The target, a DjlA N-terminal domain-containing co-chaperone from Hyphomicrobiales, posed a problem of mixed chemistry. Its largely helical site placed greasy side chains beside acidic and basic ones, so a binder had to cover the former without stranding the latter.

Target sequence: MLDRFLSLITDLTEGPQEAFGDDDYRLAAAALLVHVMAVDGRVSDTERARIEAVLASGFALSAADTGRLIERAIDAEASADSWTSFADLLAKRLDEDGRRRIVDMMWSVVLADGAAAELEEAVVERAAALMGVEAPRR

Starting nanobody: QVQLQESGGGLVQAGGSLRLSCAASGNTSSIFYMGWYRQAPGKEREFVAAIFGPVITSYADSVKGRFTISRDNAKNTVYLQMNSLKPEDTAVYYCASSSLRYWGQGTQVTVSS

Co-folded model of the target and the binder:
Amino acid sequence: MLDRFLSLITDLTEGPQEAFGDDDYRLAAAALLVHVMAVDGRVSDTERARIEAVLASGFALSAADTGRLIERAIDAEASADSWTSFADLLAKRLDEDGRRRIVDMMWSVVLADGAAAELEEAVVERAAALMGVEAPRR
Amino acid sequence: QVQLQESGGGLVQAGGSLRLSCAASGNTSSIFYMGWYRQAPGKEREFVAAIFGPVITSYADSVKGRFTISRDNAKNTVYLQMNSLKPEDTAVYYCASSSLRYWGQGTQVTVSS
């Protein structure tokens, strides 16, 4: 009885963190967002904040979990042999509505400053094709 | 499945304003994107405005500064505020979601001279 009470207090003070393992589709989605913003160079602080806002809204994540997700995604994107592996994982794990949602999230990051660069548009269009969906340009 | 229903169309004089609504029902948790398109008689359907998630918006050049898209997530509804309307804005207005997978039936907007 007392041991369960003490365990409950401990759980309330820390709580488990989201792990975002290598097979978590949310990590693959975040890595695609990082990749499309990094196509012309490193991801700026402004671009990072933009990706964080889209991930938090798109996956209904807390600020703390979103911060962990994007840091894992930066590492995953940098370590991957090819960014297309992330699109392939999403194509296998998500139904059509889910895949279209990811493509819509990619467009939101690319369009946040208005017009998208041609290289960014090409990445989104190729990711959409790999996932078997068509993306609106706007 | 998602169902979309537009409302708010009508007849208005040039320079006037209308507000269109698009209510979403069904599996709305899958929706990140909502957009407005329009089709005038004898023309192809064209993009008007879109909203991604809660705040990111995009507009066709022809409507920038006159039209404003907004979203009420509690009501699963997207609005298009159309100000300074011109006869060239006359069209059937459609809302779409989920990368154009789901479409409403359209609402007529007619702007008279």
């Amino acid at each position: 009885m007392l041991d369960r009470f003490l365990s409950l207090i401990t759980d309330l003070t820390e709580g488990p963190q989201e792990a975002f393992g290598d097979d978590d589709y949310r990590l693959a989605a975040a890595a695609l967002l990082v990749h499309v913003m990094a196509v012309d160079g490193r991801v700026s602080d402004t671009e990072r904040a933009r990706i964080e806002a889209v991930l938090a809204s798109g996956f209904a994540l807390s600020a703390a979990d979103t911060g962990r997700l994007i840091e894992r995604a930066i590492d995953a994107e940098a370590s991957a042999d090819s960014w297309t592996s992330f699109a392939d994982l999403l194509a296998k794990r998500l139904d059509e509505d889910g895949r279209r949602r990811i493509v819509d999230m990619m467009w939101s990051v690319v369009l946040a400053d208005g017009a998208a660069a041609e290289l960014e548009e090409a990445v989104v269009e190729r990711a959409a094709a790999l996932m078997g969906v068509e993306a609106p340009r706007r | 499945q998602v169902q979309l229903q537009e409302s708010g169309g009508g007849l208005v004089q040039a320079g006037g304003s209308l507000r269109l609504s698009c209510a979403a029902s069904g599996n709305t948790s899958s929706i990140f994107y909502m957009g407005w398109y329009r089709q005038a008689p004898g023309k192809e359907r064209e993009f008007v405005a879109a909203i991604f998630g809660p705040v990111i918006t995009s507009y066709a050049d022809s409507v920038k500064g006159r039209f404003t898209i907004s979203r009420d997530n509690a009501k699963n509804t997207v609005y298009l505020q159309m100000n300074s309307l011109k006869p060239e804005d006359t069209a059937v207005y459609y809302c779409a979601s989920s990368s154009l997978r789901y479409w409403g039936q359209g609402t007529q907007v007619t702007v008279s001279s």

Residues were numbered sequentially along each chain. All structures were modeled and all binding effects estimated, with nothing tested by experiment. Each mutant was built from, and compared with, the incumbent, meaning the best design so far.

Y33M/S98D/L100G/R101K altered the starting nanobody where Y33 met target D104, S98 grazed target R100 and D104, L100 touched target P136, and binder R101 formed salt bridges with target E96 and D97. The predicted effect was strongly negative. No reliable pose emerged, and no single substitution could be blamed.

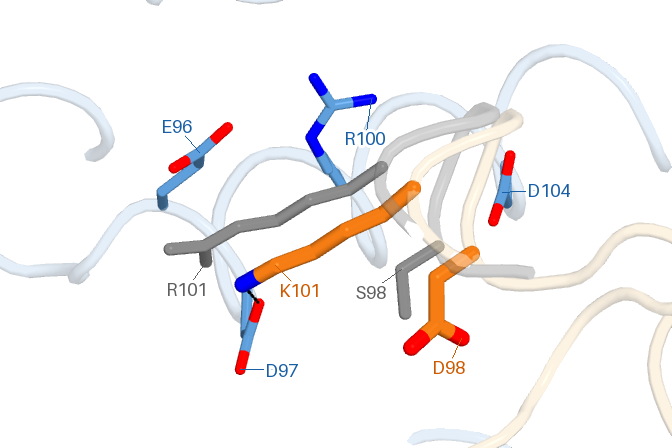
R101K and S98D near target E96, D97, R100 and D104, with old side chains gray, new ones orange and target residues blue. Dashes in these pictures mark polar contacts in a single prediction; the text follows the consensus of the predictions, so the two can differ.

S98V replaced only the CDR3 serine at the fringe of target R100 and D104. It was predicted to impair binding severely. The complex became uncertain, perhaps because this position had little room for anything larger than serine.

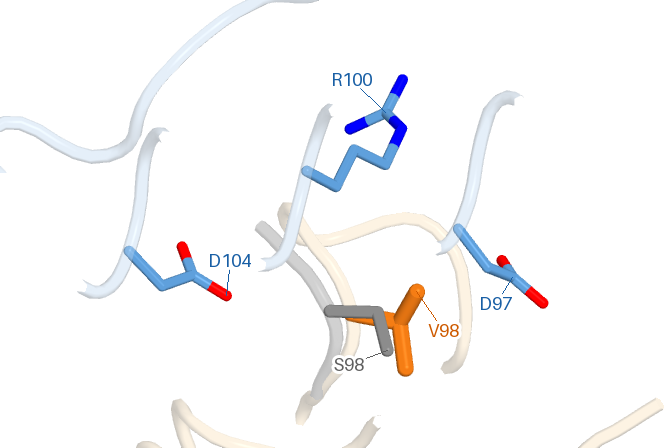
S98V overlaid on the incumbent's pose, near target D97, R100 and D104.

Y33N/S98E/S99D/Y102T changed Y33 and S98 along with two hydrogen-bonding residues: S99, bonded to target R100 and D104, and Y102, bonded to target D97. A large negative effect was predicted, with no dependable pose. New carboxylates beside target D104 may have been repelled.

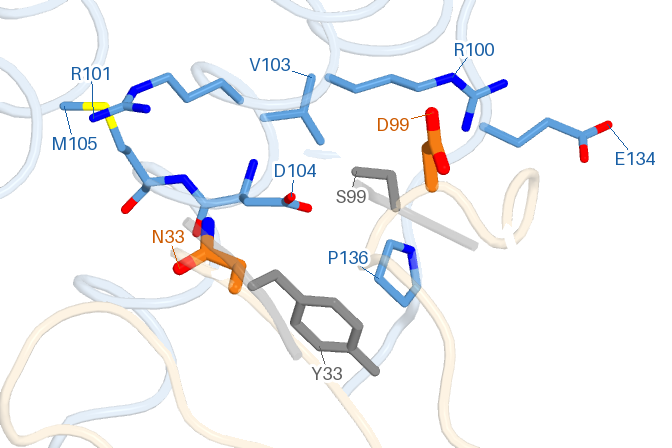
S99D and Y33N overlaid on the incumbent's pose, near target R100, V103 and D104.

In G53F/P54I/I56V/Y102G, the CDR2 residues G53 and P54 had lain by target S57, I56 against target S108, and Y102 against target D97. Predicted binding was greatly impaired and the placement was unresolved. Exchanging both a glycine and a proline could have reshaped CDR2.

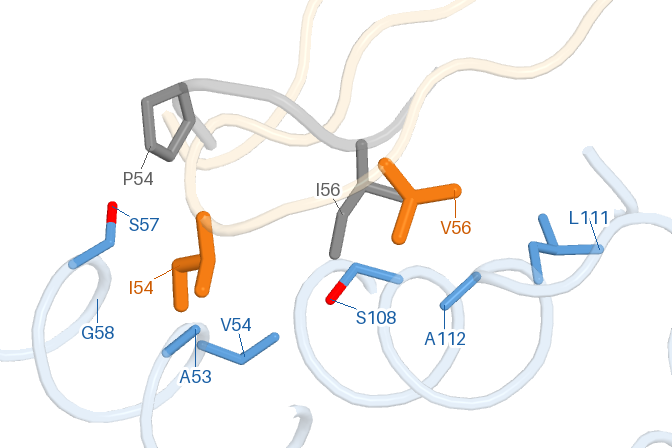
I56V and P54I overlaid on the incumbent's pose, near target V54, S57 and S108.

F52N/L100R/R101I/Y102H replaced the phenylalanine covering target W107, S108 and L111, plus the CDR3 stretch touching target P136, E96 and D97. The predicted effect was heavily negative. No trustworthy pose remained, plausibly because hydrophobic cover and salt bridges were removed together.

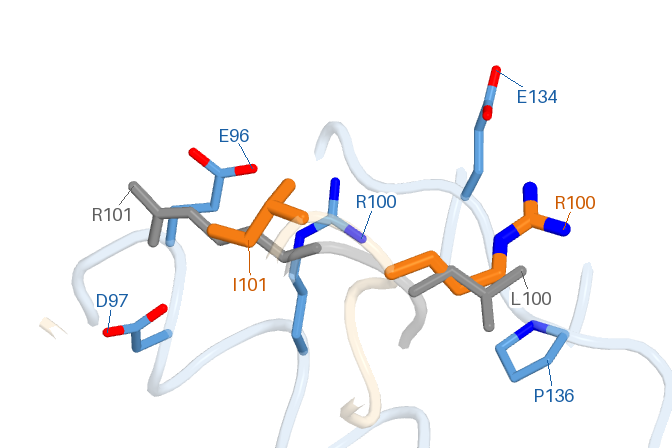
R101I and L100R overlaid on the incumbent's pose, near target E96, D97 and P136.

S98L put leucine in place of the serine skirting target R100 and D104. This was predicted to impair binding sharply, and the model found no settled arrangement. As with valine, added bulk or the lost hydroxyl may have disturbed CDR3.

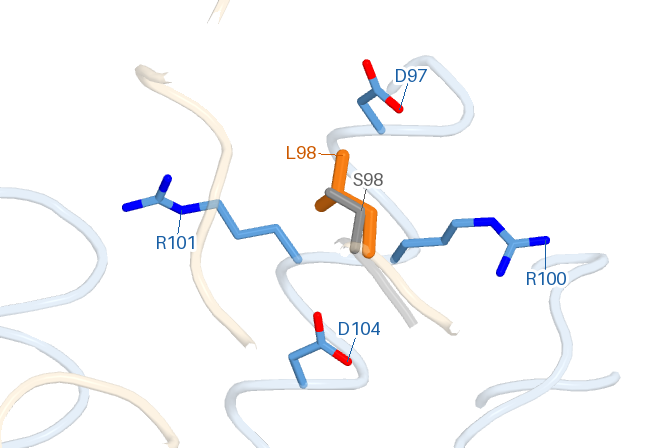
S98L overlaid on the incumbent's pose, near target R100 and D104.

F32M changed the CDR1 ring nestled among target V54, S57, G58, R101, D104 and M105. The predicted effect was large and negative, leaving the pose in doubt. A flexible chain probably filled this hollow less well than a flat aromatic ring.

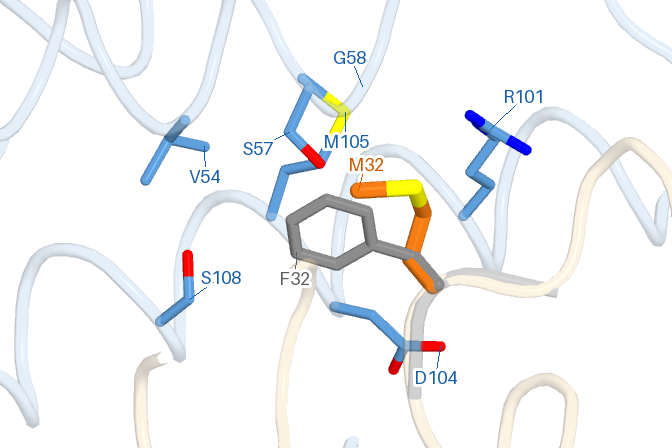
F32M overlaid on the incumbent's pose, among target V54, G58, R101, D104 and M105.

S29G/Y33V/A50R/R101Y involved S29, whose backbone bonded to target R101, Y33 on target D104, A50, which had no steady partner, and the salt-bridging binder R101. It was predicted to impair binding badly. Without a credible pose, the causes could not be separated.

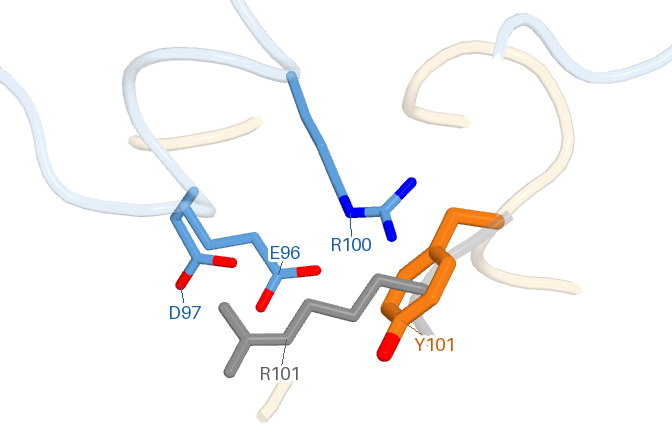
R101Y near target E96, D97 and R100.

S30N/F32L/S58N/S98Y exchanged F32 in its hollow and three peripheral serines: S30 by target R101, S58 by target R138, and S98 by target R100 and D104. The predicted effect was strongly negative and the docking uncertain. Losing the ring at binder position 32 and enlarging position 98 both echoed earlier single substitutions.

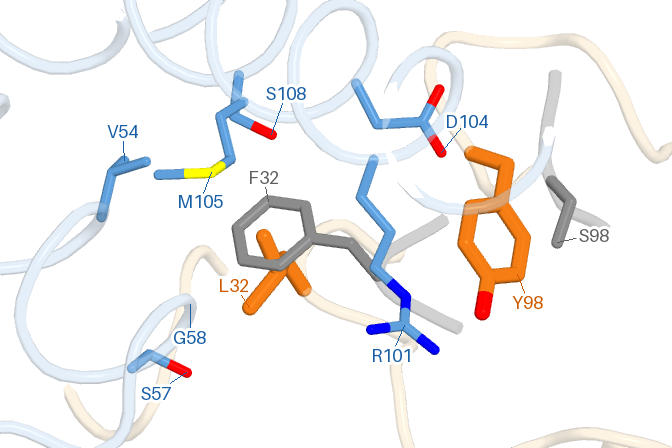
F32L and S98Y near target V54, R101, D104 and M105.

Y102W replaced the tyrosine that lay against target D97 and hydrogen-bonded to it. Binding was predicted to be impaired, though less drastically. No reliable pose was obtained; the indole may have been unable to reproduce the hydroxyl's bond.

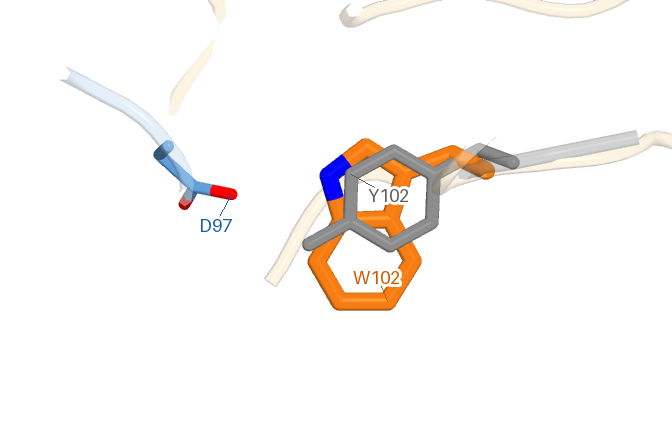
Y102W beside target D97.

Y33L/A50V/F52Y/I56Y changed Y33 on target D104, the noncontacting A50, F52 on target W107, S108 and L111, and I56 on target S108. The predicted effect was plainly negative. Three enlarged side chains might have crowded CDR2, but the pose was too doubtful to tell.

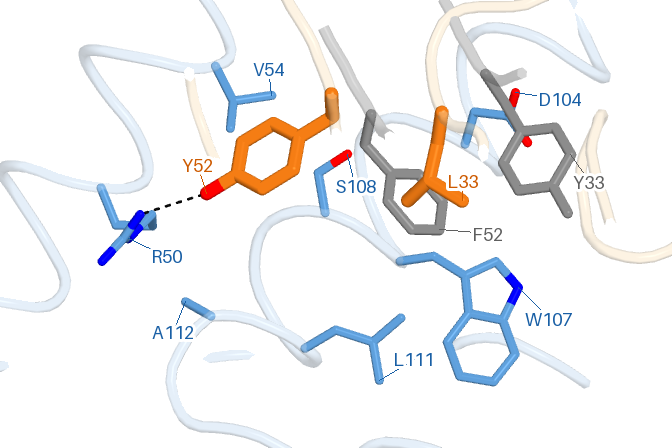
F52Y and Y33L near target D104, W107, S108 and L111.

S29L/I31V/F32L/Y102W altered S29 and I31, both by target R101, together with F32 in the hollow and Y102 on target D97. A severe impairment of binding was predicted, with no stable placement. Y102W had been unfavorable alone, and losing the F32 ring probably added to the cost.

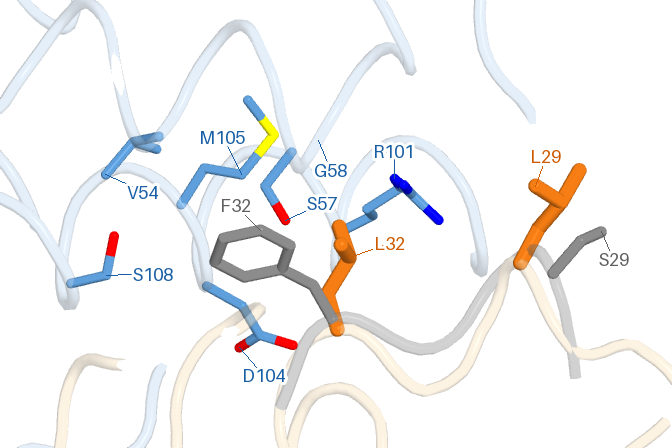
F32L and S29L overlaid on the incumbent's pose, near target G58, R101, D104 and M105.

Y33F removed the hydroxyl from the CDR1 ring resting on target D104. It was predicted to improve binding greatly and became the incumbent. F33 kept that contact, and binder N27 gained a hydrogen bond to target D97. Binder F32 lost touch with target S57, while binder R101 lost its salt bridge to target D97, lay less closely against target E96, and approached the like-charged target R100. These shifts did not explain the gain, though burying the hydroxyl may have been costly.

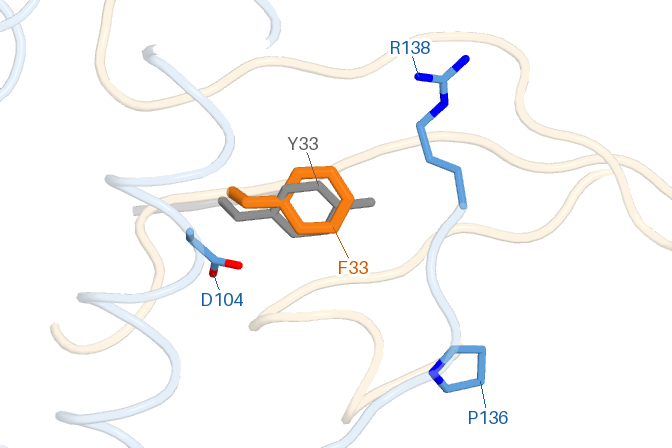
Y33F near target D104, P136 and R138.

P54D, made on the Y33F background, replaced the CDR2 proline leaning on target S57. The predicted effect was positive, and the substitution was carried forward. D54 hydrogen-bonded to target S57, binder F32 regained contact with that serine, and binder V55 reached target A53. A hydrogen-bond acceptor probably suited the serine hydroxyl, and removing proline may have let the loop settle.

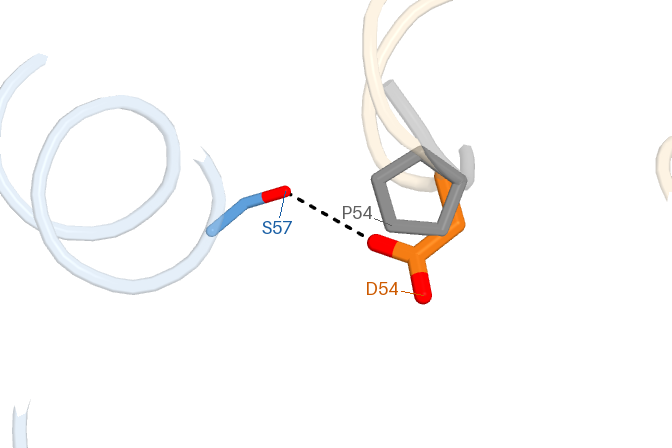
P54D beside target S57.

L100Y changed the CDR3 leucine touching target P136. It was predicted to impair binding greatly. Y100 still met target P136 and also reached target R138, so the contacts offered no clear reason for the loss.

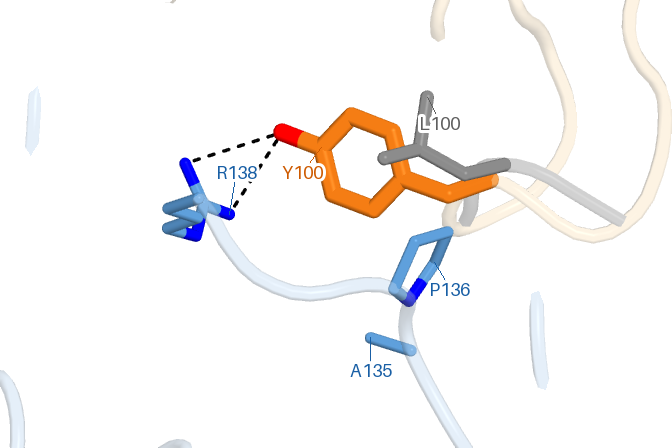
L100Y near target A135, P136 and R138.

N27L/F32L/F52Y/S98F replaced N27, bonded to target D97, F32 in the hollow, F52 on target D104, W107, S108 and L111, and S98 near target R100 and D104. The predicted effect was strongly negative, and the nanobody docked differently. L27 had no steady partner, L32 met only target R101 and D104, Y52 moved to target V54, D104, M105 and S108, and F98 lay on target W107 and L111. These new contacts apparently could not replace the original fit.

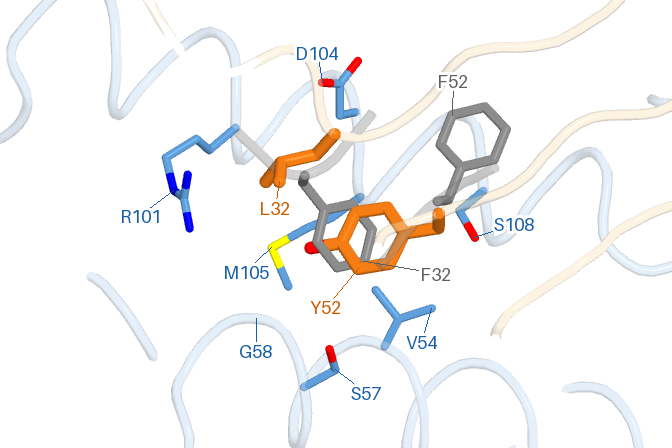
F52Y and F32L near target V54, D104, M105 and S108.

F33W enlarged the ring on target D104. The prediction was a major impairment of binding, with no convincing pose. Since phenylalanine had outdone both tyrosine and tryptophan, this position seemed to favor a compact ring without polar atoms.

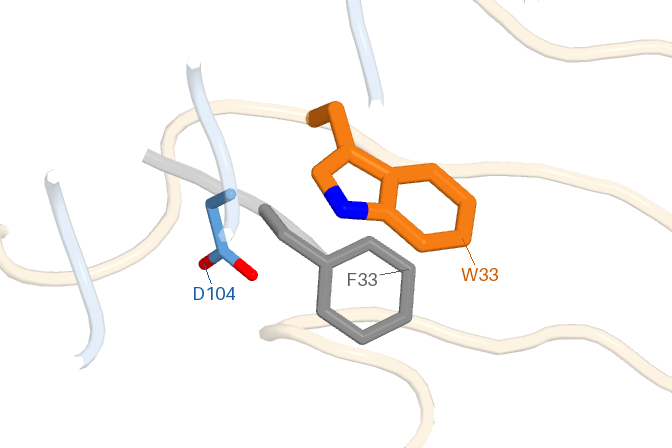
F33W beside target D104.

F32W/T57I/L100Y/R101A changed F32 in the hollow, the noncontacting T57, L100 on target P136, and binder R101, which bridged to target E96 but sat close to target R100. It was predicted to improve binding and became the incumbent. W32 lay against target G58, R101, D104 and M105, and Y100 now met target W107. I57 just brushed target R50, as A101 did target R100 and P136. Binder F47 gained target L111 and G114, and binder S58 bonded to the target L111 backbone. Binder S29 lost its bond to target R101, and binder S99 lost its backbone-mediated bonds with target R100. A broader ring and relief of charge repulsion may have helped, but no substitution could be credited individually. L100Y, unfavorable alone, evidently depended on its context.

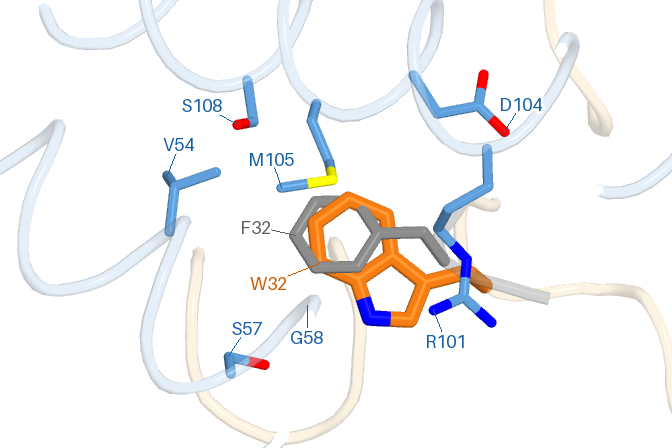
F32W among target G58, R101, D104 and M105.

The best design overall was therefore F32W/Y33F/P54D/T57I/L100Y/R101A. It had a confidently modeled interface and was predicted to bind far better than the start.

Final nanobody: QVQLQESGGGLVQAGGSLRLSCAASGNTSSIWFMGWYRQAPGKEREFVAAIFGDVIISYADSVKGRFTISRDNAKNTVYLQMNSLKPEDTAVYYCASSSYAYWGQGTQVTVSS

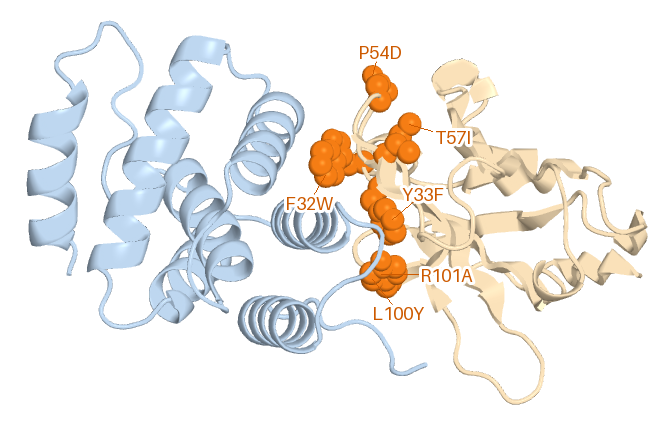
The final complex, with the target pale blue, the binder pale orange and side chains differing from the start as orange spheres.

The predictions favored an aromatic ring at binder position 32, against target G58, R101, D104 and M105, and phenylalanine at 33, against target D104. Hydrophobic binder residues covered the rest: F52 and, in the final combination, Y100 on target W107, F47 on target L111, and I56 on target V54. Small polar side chains supplied the hydrogen bonds, binder S99 to target R100 and D104 and binder S58 to target R50 and L111. Aspartate was favored over proline at binder position 54, although its bond to target S57 was not evident in the final model, and the salt bridges of binder R101 appeared dispensable. The predictions argued against aliphatic residues at binder position 32, tyrosine or tryptophan at 33, anything larger than serine at 98, tryptophan at 102, and tyrosine at 100 without accompanying substitutions.